# Tuning a minibinder against an anti-sigma factor antagonist

The target is an anti-sigma factor antagonist from unclassified Acidobacteriota.

Target sequence: MSAPLLIRLRSAGDVTILELSGHLVFDEGDRAFREQVTSLVSAGRNRLIVDLKNVSYMDSGGVGGLVAMFLHVVKRGGRLKLLCPSERACRVLTMTQLMSVFEVFPTEEQAIASFGLPAATAAALPMKPGKPIGA

Starting binder sequence: PSEELEEQKEQIKAFEYHIEQMEKELEEVEETRNPSDPEIREIIRKVSEILSRFKKYLAKLKQQLRRQ

Predicted structure:
Amino acid sequence: MSAPLLIRLRSAGDVTILELSGHLVFDEGDRAFREQVTSLVSAGRNRLIVDLKNVSYMDSGGVGGLVAMFLHVVKRGGRLKLLCPSERACRVLTMTQLMSVFEVFPTEEQAIASFGLPAATAAALPMKPGKPIGA
Amino acid sequence: PSEELEEQKEQIKAFEYHIEQMEKELEEVEETRNPSDPEIREIIRKVSEILSRFKKYLAKLKQQLRRQ
């Protein structure tokens, strides 16, 4: 049984932050993530930060989805970077060997600054992803 | 018993899907971005290494399934 993946969007200028919560696994969570990224890119947003703080589990499908979406953004001239603010989240990335492909940051401020923007603030978007876990 | 077999089949489906998606996206990057850009070349190299590992692991999974 898989828990739903919840995605919350925030922005800091041209940078979009995708806060993921739950399981990034094949195929439901992975699909939800991929659909969100492709939608943002189609809307012209190609400076993306994926925040893994609340991702509790990721399988090979989630790894594959992250890499595919990374390439999708690169194809459009942008970058998809990872925010990994906890030891648990960083351990997941180490175990999946994603550190070789992605720029990974321990704080949101550093991740935003990597795009050349001021590290002052990020604002929440009015839209919210799906329901909370257990709803 | 058969639950473990079904999990292996599902894992194979996931790997096949994502190998196909990564190959498609990688080909499109190669077609749309400047191959003289050193950052783009490094991205292609790194992802190609991941693809190679996924393909090797998929082959091992399929071999294990046949040997059961």

Nothing here is measured in a lab: the structures and the effect of each change are computer predictions.

## Helix 1 and the target's helical face

Step 1 makes F15->I and L26->F in the binder's first helix, and predicted binding is weaker. Position 15 still rests against target S60, but F26 only grazes target L71, where leucine sat snugly, and binder V47 loses target V67. The rigid ring may fit this spot less well than leucine. The starting sequence remains the working design.

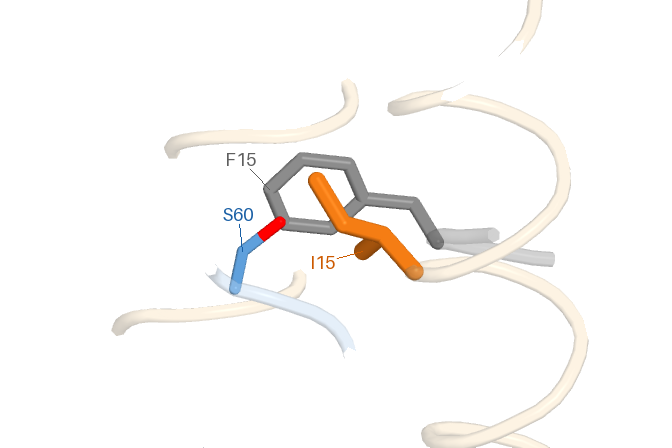
F15->I beside target S60, with the old side chain in gray, the new one in orange and the target in blue. Dashes in these pictures mark polar contacts in a single prediction; the text counts only contacts that most of the models share.

Step 2 tries H18->L and E28->K, also in helix 1, and the predicted effect is negative. Binder H18 hydrogen-bonds to target D30 and the backbone of target G61 and G65, which leucine's side chain cannot do. At position 28, a salt bridge with target K75 gives way to two neighboring positive charges. Either loss could contribute.

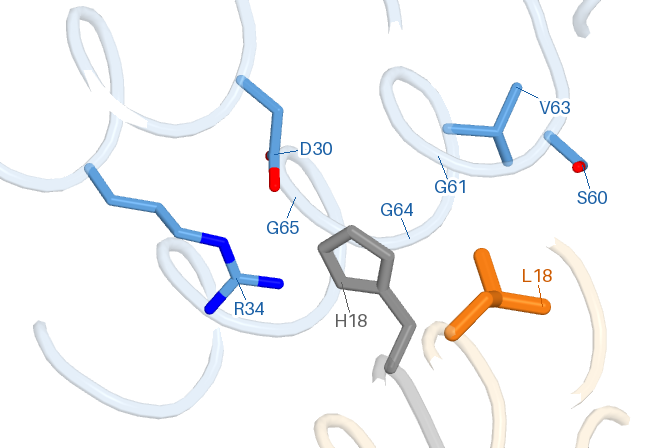
H18->L among target D30, R34, G61, G64 and G65.

In step 3, L26->F and T32->I are predicted to be strongly deleterious. F26 again has little hold on target L71, while I32, at the end of helix 1, keeps threonine's contact with target K75. Binder H18 and R33 each lose a hydrogen bond to the target's backbone. Both variants containing F26 suffer, suggesting that leucine suits the site better, although the substitution is not tested alone.

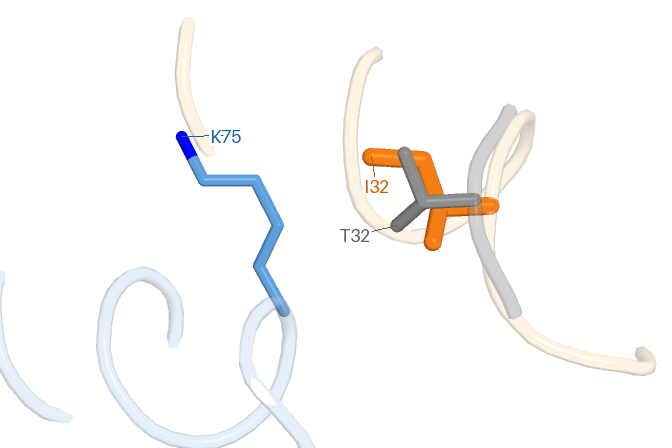
T32->I next to target K75.

Step 4 pairs M22->Q in helix 1 with I40->A in helix 2, giving a far poorer predicted binder. M22 lies against target V67 and A68, and I40 brushes target V74 and R79. The variant cannot be placed reliably, so its contacts are unknown. A polar amide is plausibly a poor replacement for methionine on such a nonpolar patch.

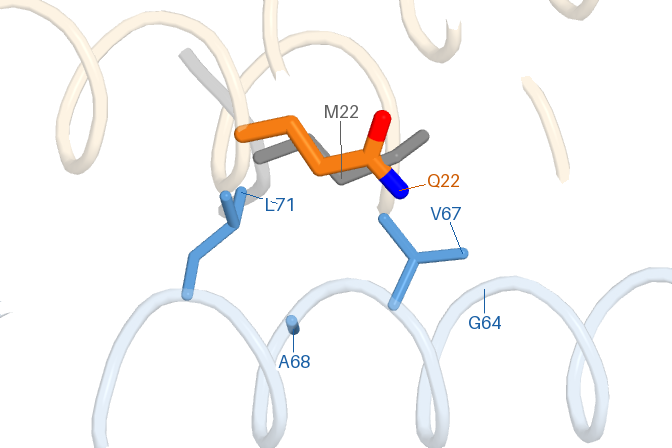
M22->Q with target G64, V67, A68 and L71.

## The loop and helix 2

Step 5 introduces R33->F in the connecting loop and I43->H in helix 2, and predicted binding is much weaker. In the working design, R33 hydrogen-bonds to the backbone of target V74, and I43 nestles against target F70 and V74. This variant's placement is also uncertain, but putting a polar histidine against those hydrophobic residues may be costly.

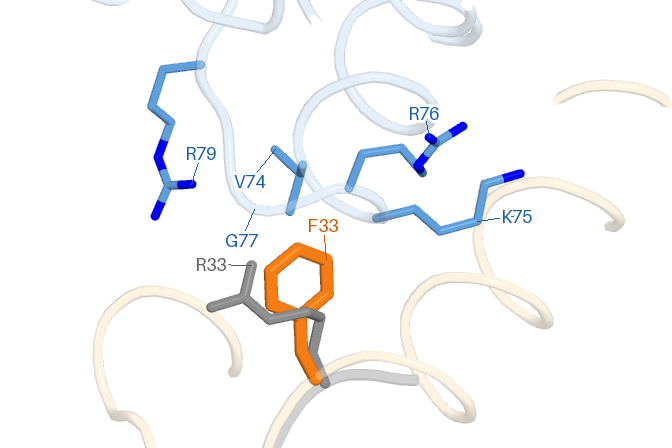
R33->F laid onto the earlier design's pose, near target V74, K75 and R79.

Step 6 combines R33->W with E39->Y and K46->S in helix 2, and is predicted to impair binding. W33 hydrogen-bonds to the backbone of target V74 and K75, and S46 preserves lysine's contacts with target S100 and V101. The clearest loss is at binder position 39, where a salt bridge to target R79 becomes a hydrogen bond, so charge pairing may matter there.

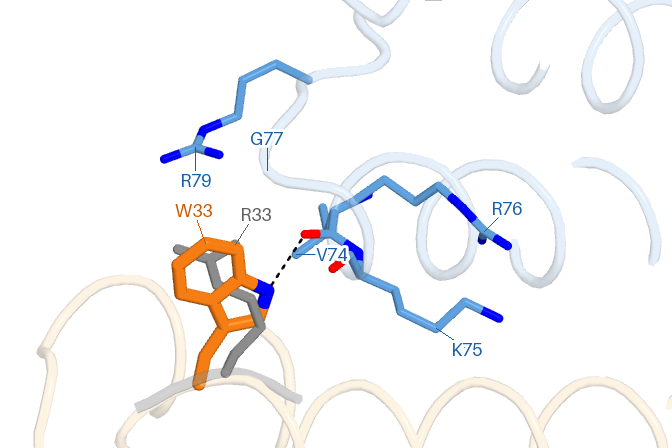
R33->W beside target V74, K75, G77 and R79.

## From target F26 to target K75

Step 7 makes A14->S and F15->Y in helix 1, and the predicted effect is positive. Each substitution adds a hydroxyl, yet position 14 still meets target F26 and position 15 still meets target S60. Binder H18 even loses its bond to target G65, so the contacts do not explain the gain. Both substitutions enter the working design.

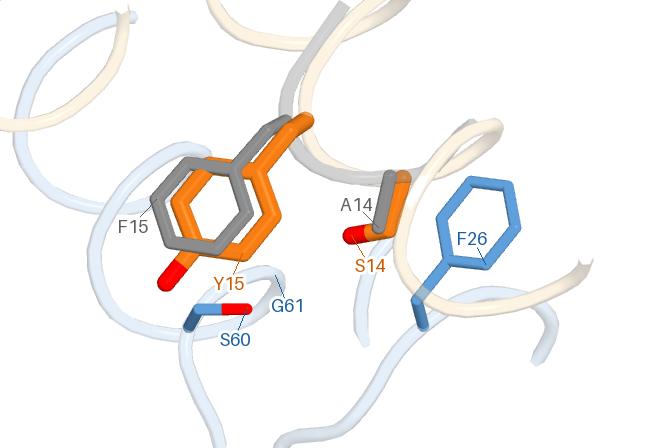
A14->S and F15->Y with target F26, S60 and G61.

In step 8, Y17->F and Q21->V, a helical turn apart, are predicted to improve binding. F17 keeps its ring against target F26 and R34 but gives up tyrosine's hydrogen bond to the arginine. V21, like glutamine before it, only skims target A68. A less polar face may suit these surroundings, though no new contact shows it. Both are carried forward.

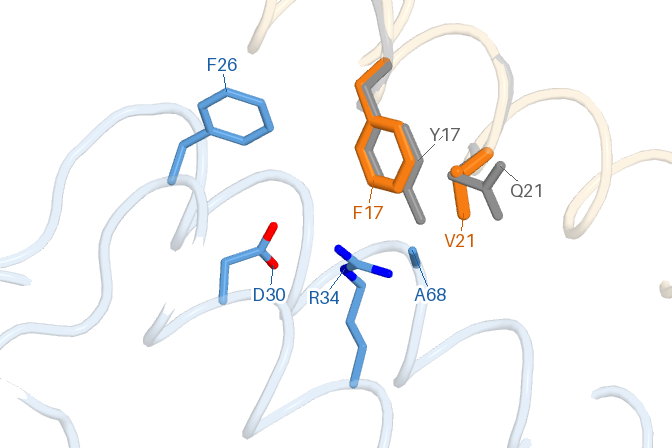
Y17->F and Q21->V with target F26, D30, R34 and A68.

Step 9 tries E25->D in helix 1 with K46->P and F54->N in helix 2, and the predicted effect is strongly negative. The shorter D25 retains the salt bridge to target K75 but no longer reaches target H72. N54 loses the ring's contacts with target V63 and G64. P46 drops a hydrogen bond to the backbone of target S100 and may distort its helix. Any of the three could be responsible.

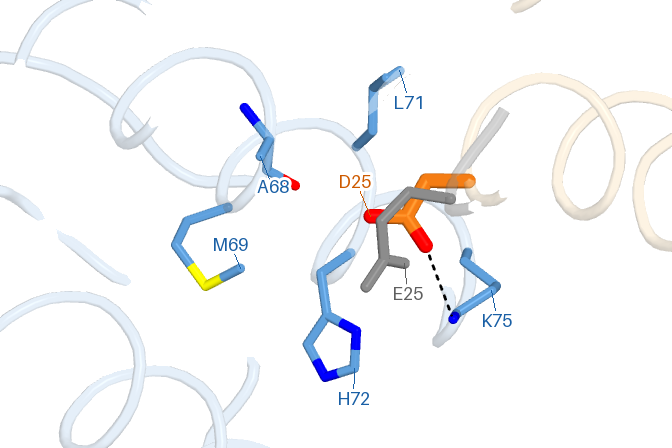
E25->D facing target A68, L71, H72 and K75.

Step 10 changes two neighbors in helix 1, K13->I and S14->I, and yields a poorer predicted binder. K13 leans on target F26, whereas I13 finds no lasting partner. I14 touches the same ring, as serine did. Extra hydrophobic bulk near an aromatic residue apparently does not ensure a better fit.

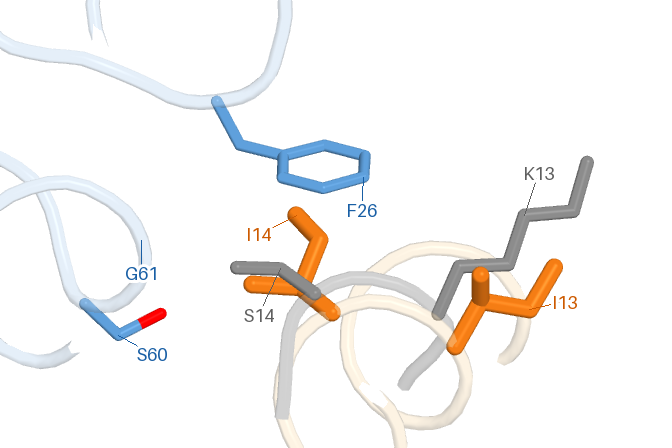
K13->I and S14->I near target F26, S60 and G61.

Step 11 brings F17->M together with I50->V and F54->E, and is predicted to impair binding severely. M17 lets go of target F26 and R34, and E54 of target V63 and G64. In helix 2, position 50 shifts from target V101 to L98. Removing an aromatic contact from each helix is a likely cause, and an acid is a poor chemical match for valine and glycine.

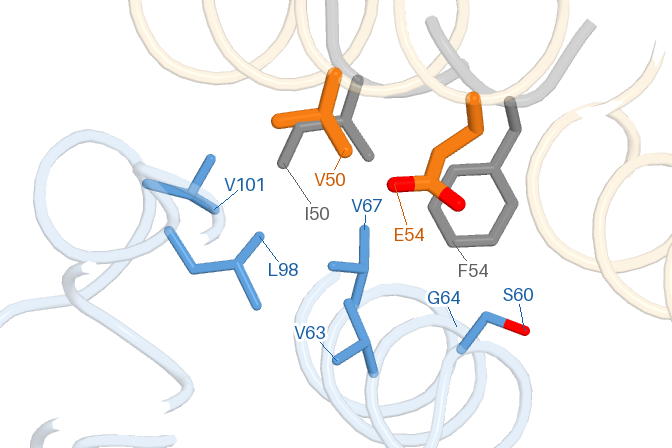
I50->V and F54->E with target V63, G64, L98 and V101.

With S14->Y and E25->D in step 12, predicted binding is far weaker. Y14 stays against target F26, but binder H18 loses its own contact with that ring, and binder R33 loses its bond to target V74. D25 again holds target K75 while missing H72. Charge alone may be insufficient at position 25, and tyrosine may crowd position 14.

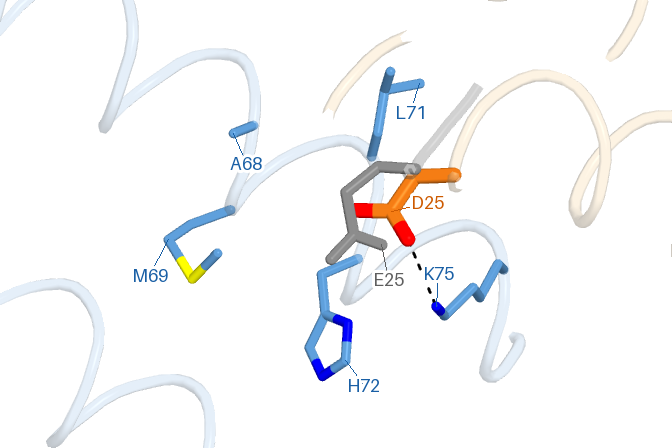
E25->D alongside target L71, H72 and K75.

Step 13 makes F17->P and E25->M, a pair predicted to be highly deleterious. P17 abandons target F26 and R34, and proline is liable to bend helix 1. M25 covers target A68, L71 and H72 but forms neither glutamate's hydrogen bond nor its salt bridge. Gains elsewhere, including a bond from binder S14 to target S60, do not appear to compensate.

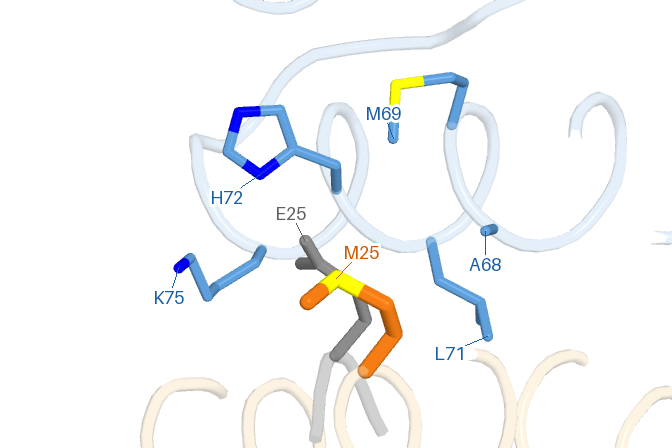
E25->M with target A68, L71, H72 and K75.

## Around the target's glycine-rich patch

Step 14 tests H18->N, E39->R and K46->R, and the result is a poorer predicted binder. N18 touches only target G64, forfeiting histidine's bonds to target D30 and G61. R39 puts a positive charge beside target R79 in place of a salt bridge, while R46 keeps the backbone bond to target S100. The lost polar pairings at positions 18 and 39 are the likelier causes.

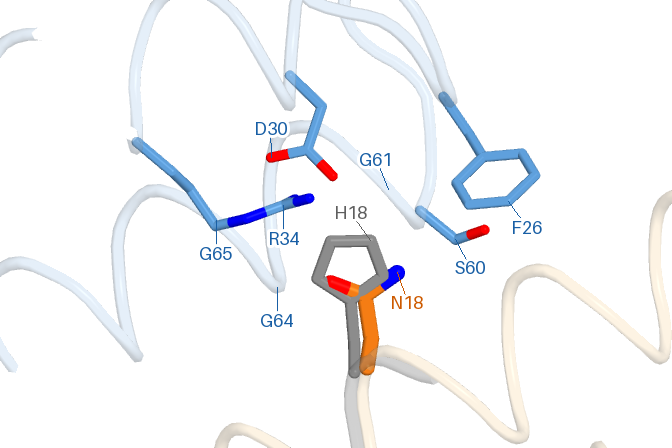
H18->N among target F26, D30, G61 and G64.

In step 15, E28->R and F54->Y are predicted to be about neutral, and the working design is unchanged. R28 gives up the salt bridge with target K75. Y54 keeps a ring against target G64 and adds hydrogen bonds to the backbone of target S60 and G64. Both substitutions may be tolerated, or a gain may offset a loss.

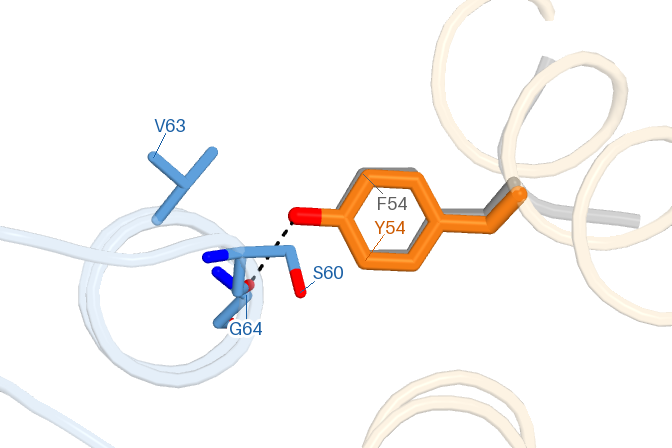
F54->Y beside target S60, V63 and G64.

Step 16 places E10->I and V21->P in helix 1, and predicted binding is much weaker. Position 10 hardly reaches target F26 before or after, and P21 loses only a faint contact with target A68. Binder H18 slips off target F26, while binder S14 gains hydrogen bonds. These shifts explain little. More probably proline, which lacks a backbone NH, disrupts the middle of the helix.

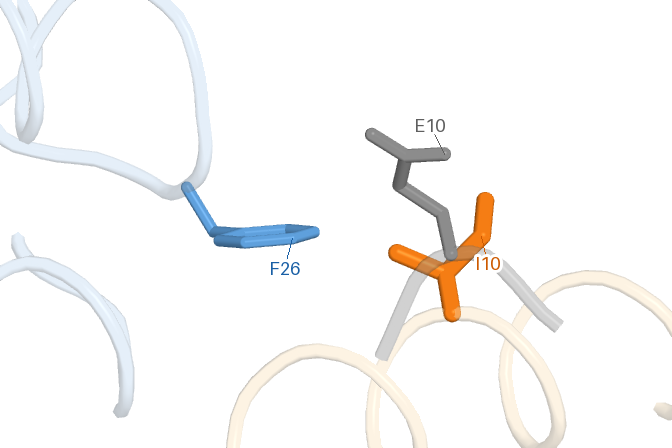
E10->I near target F26.

Step 17 combines F17->H, H18->G and N34->D, and is predicted to be beneficial. G18 surrenders histidine's hydrogen bonds, but H17 takes over the one to target D30, adds another to target R34, and lies against target F26 and G61. Binder S14 gains bonds to target D59, S60 and the G61 backbone. Loop position 34 has no persistent contact in either form.

Glycine may make room for this network, which seems to outweigh a few nonpolar contacts lost elsewhere. The handover of target D30 could also explain why H18 is dispensable here, unlike in the leucine and asparagine variants. All three substitutions are kept.

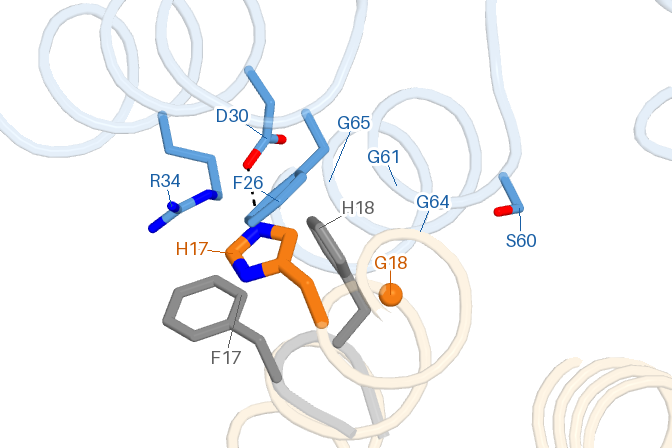
F17->H and H18->G with target F26, D30, R34, S60 and G61.

## The interface as a whole

The best design comes from step 17 and is a far better predicted binder than the start. It carries A14->S, F15->Y, Y17->H (by way of phenylalanine), H18->G, Q21->V and N34->D.

Final binder sequence: PSEELEEQKEQIKSYEHGIEVMEKELEEVEETRDPSDPEIREIIRKVSEILSRFKKYLAKLKQQLRRQ

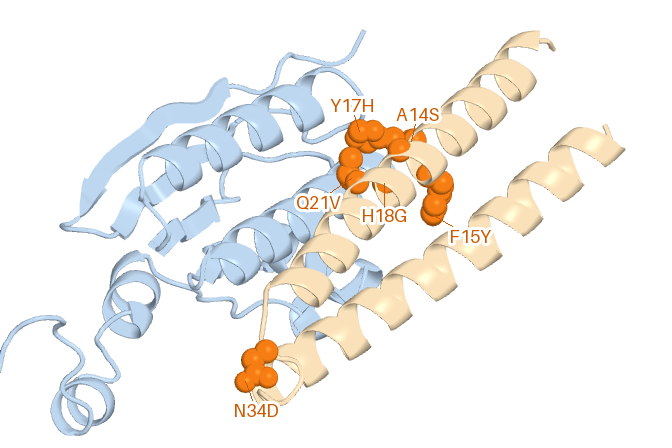
The final complex, with the target in pale blue, the binder in pale orange and side chains that differ from the start as orange spheres.

Because the substitutions come in groups, preferences at single positions are inferences. Near target F26, D30 and D59 to G61, the predictions favor a small hydrogen-bonding residue at binder position 14 and rings at 15 and 17. They also favor a histidine that reaches target D30, best placed at 17 with glycine at 18.

Across the middle, they favor keeping binder M22, L26, I43 and V47 against the nonpolar surface of target V67, F70, L71 and V74, with valine at binder position 21 and an aromatic ring at 54. At the charged edge, they favor glutamate at 25, long enough to engage both target H72 and K75, and an acid at 39 opposite target R79. The salt bridge from binder E28 appears less essential.

The predictions disfavor variants with proline in either helix, bulky residues at 14 or 26, polar replacements at 22 or 43, or no ring at 54.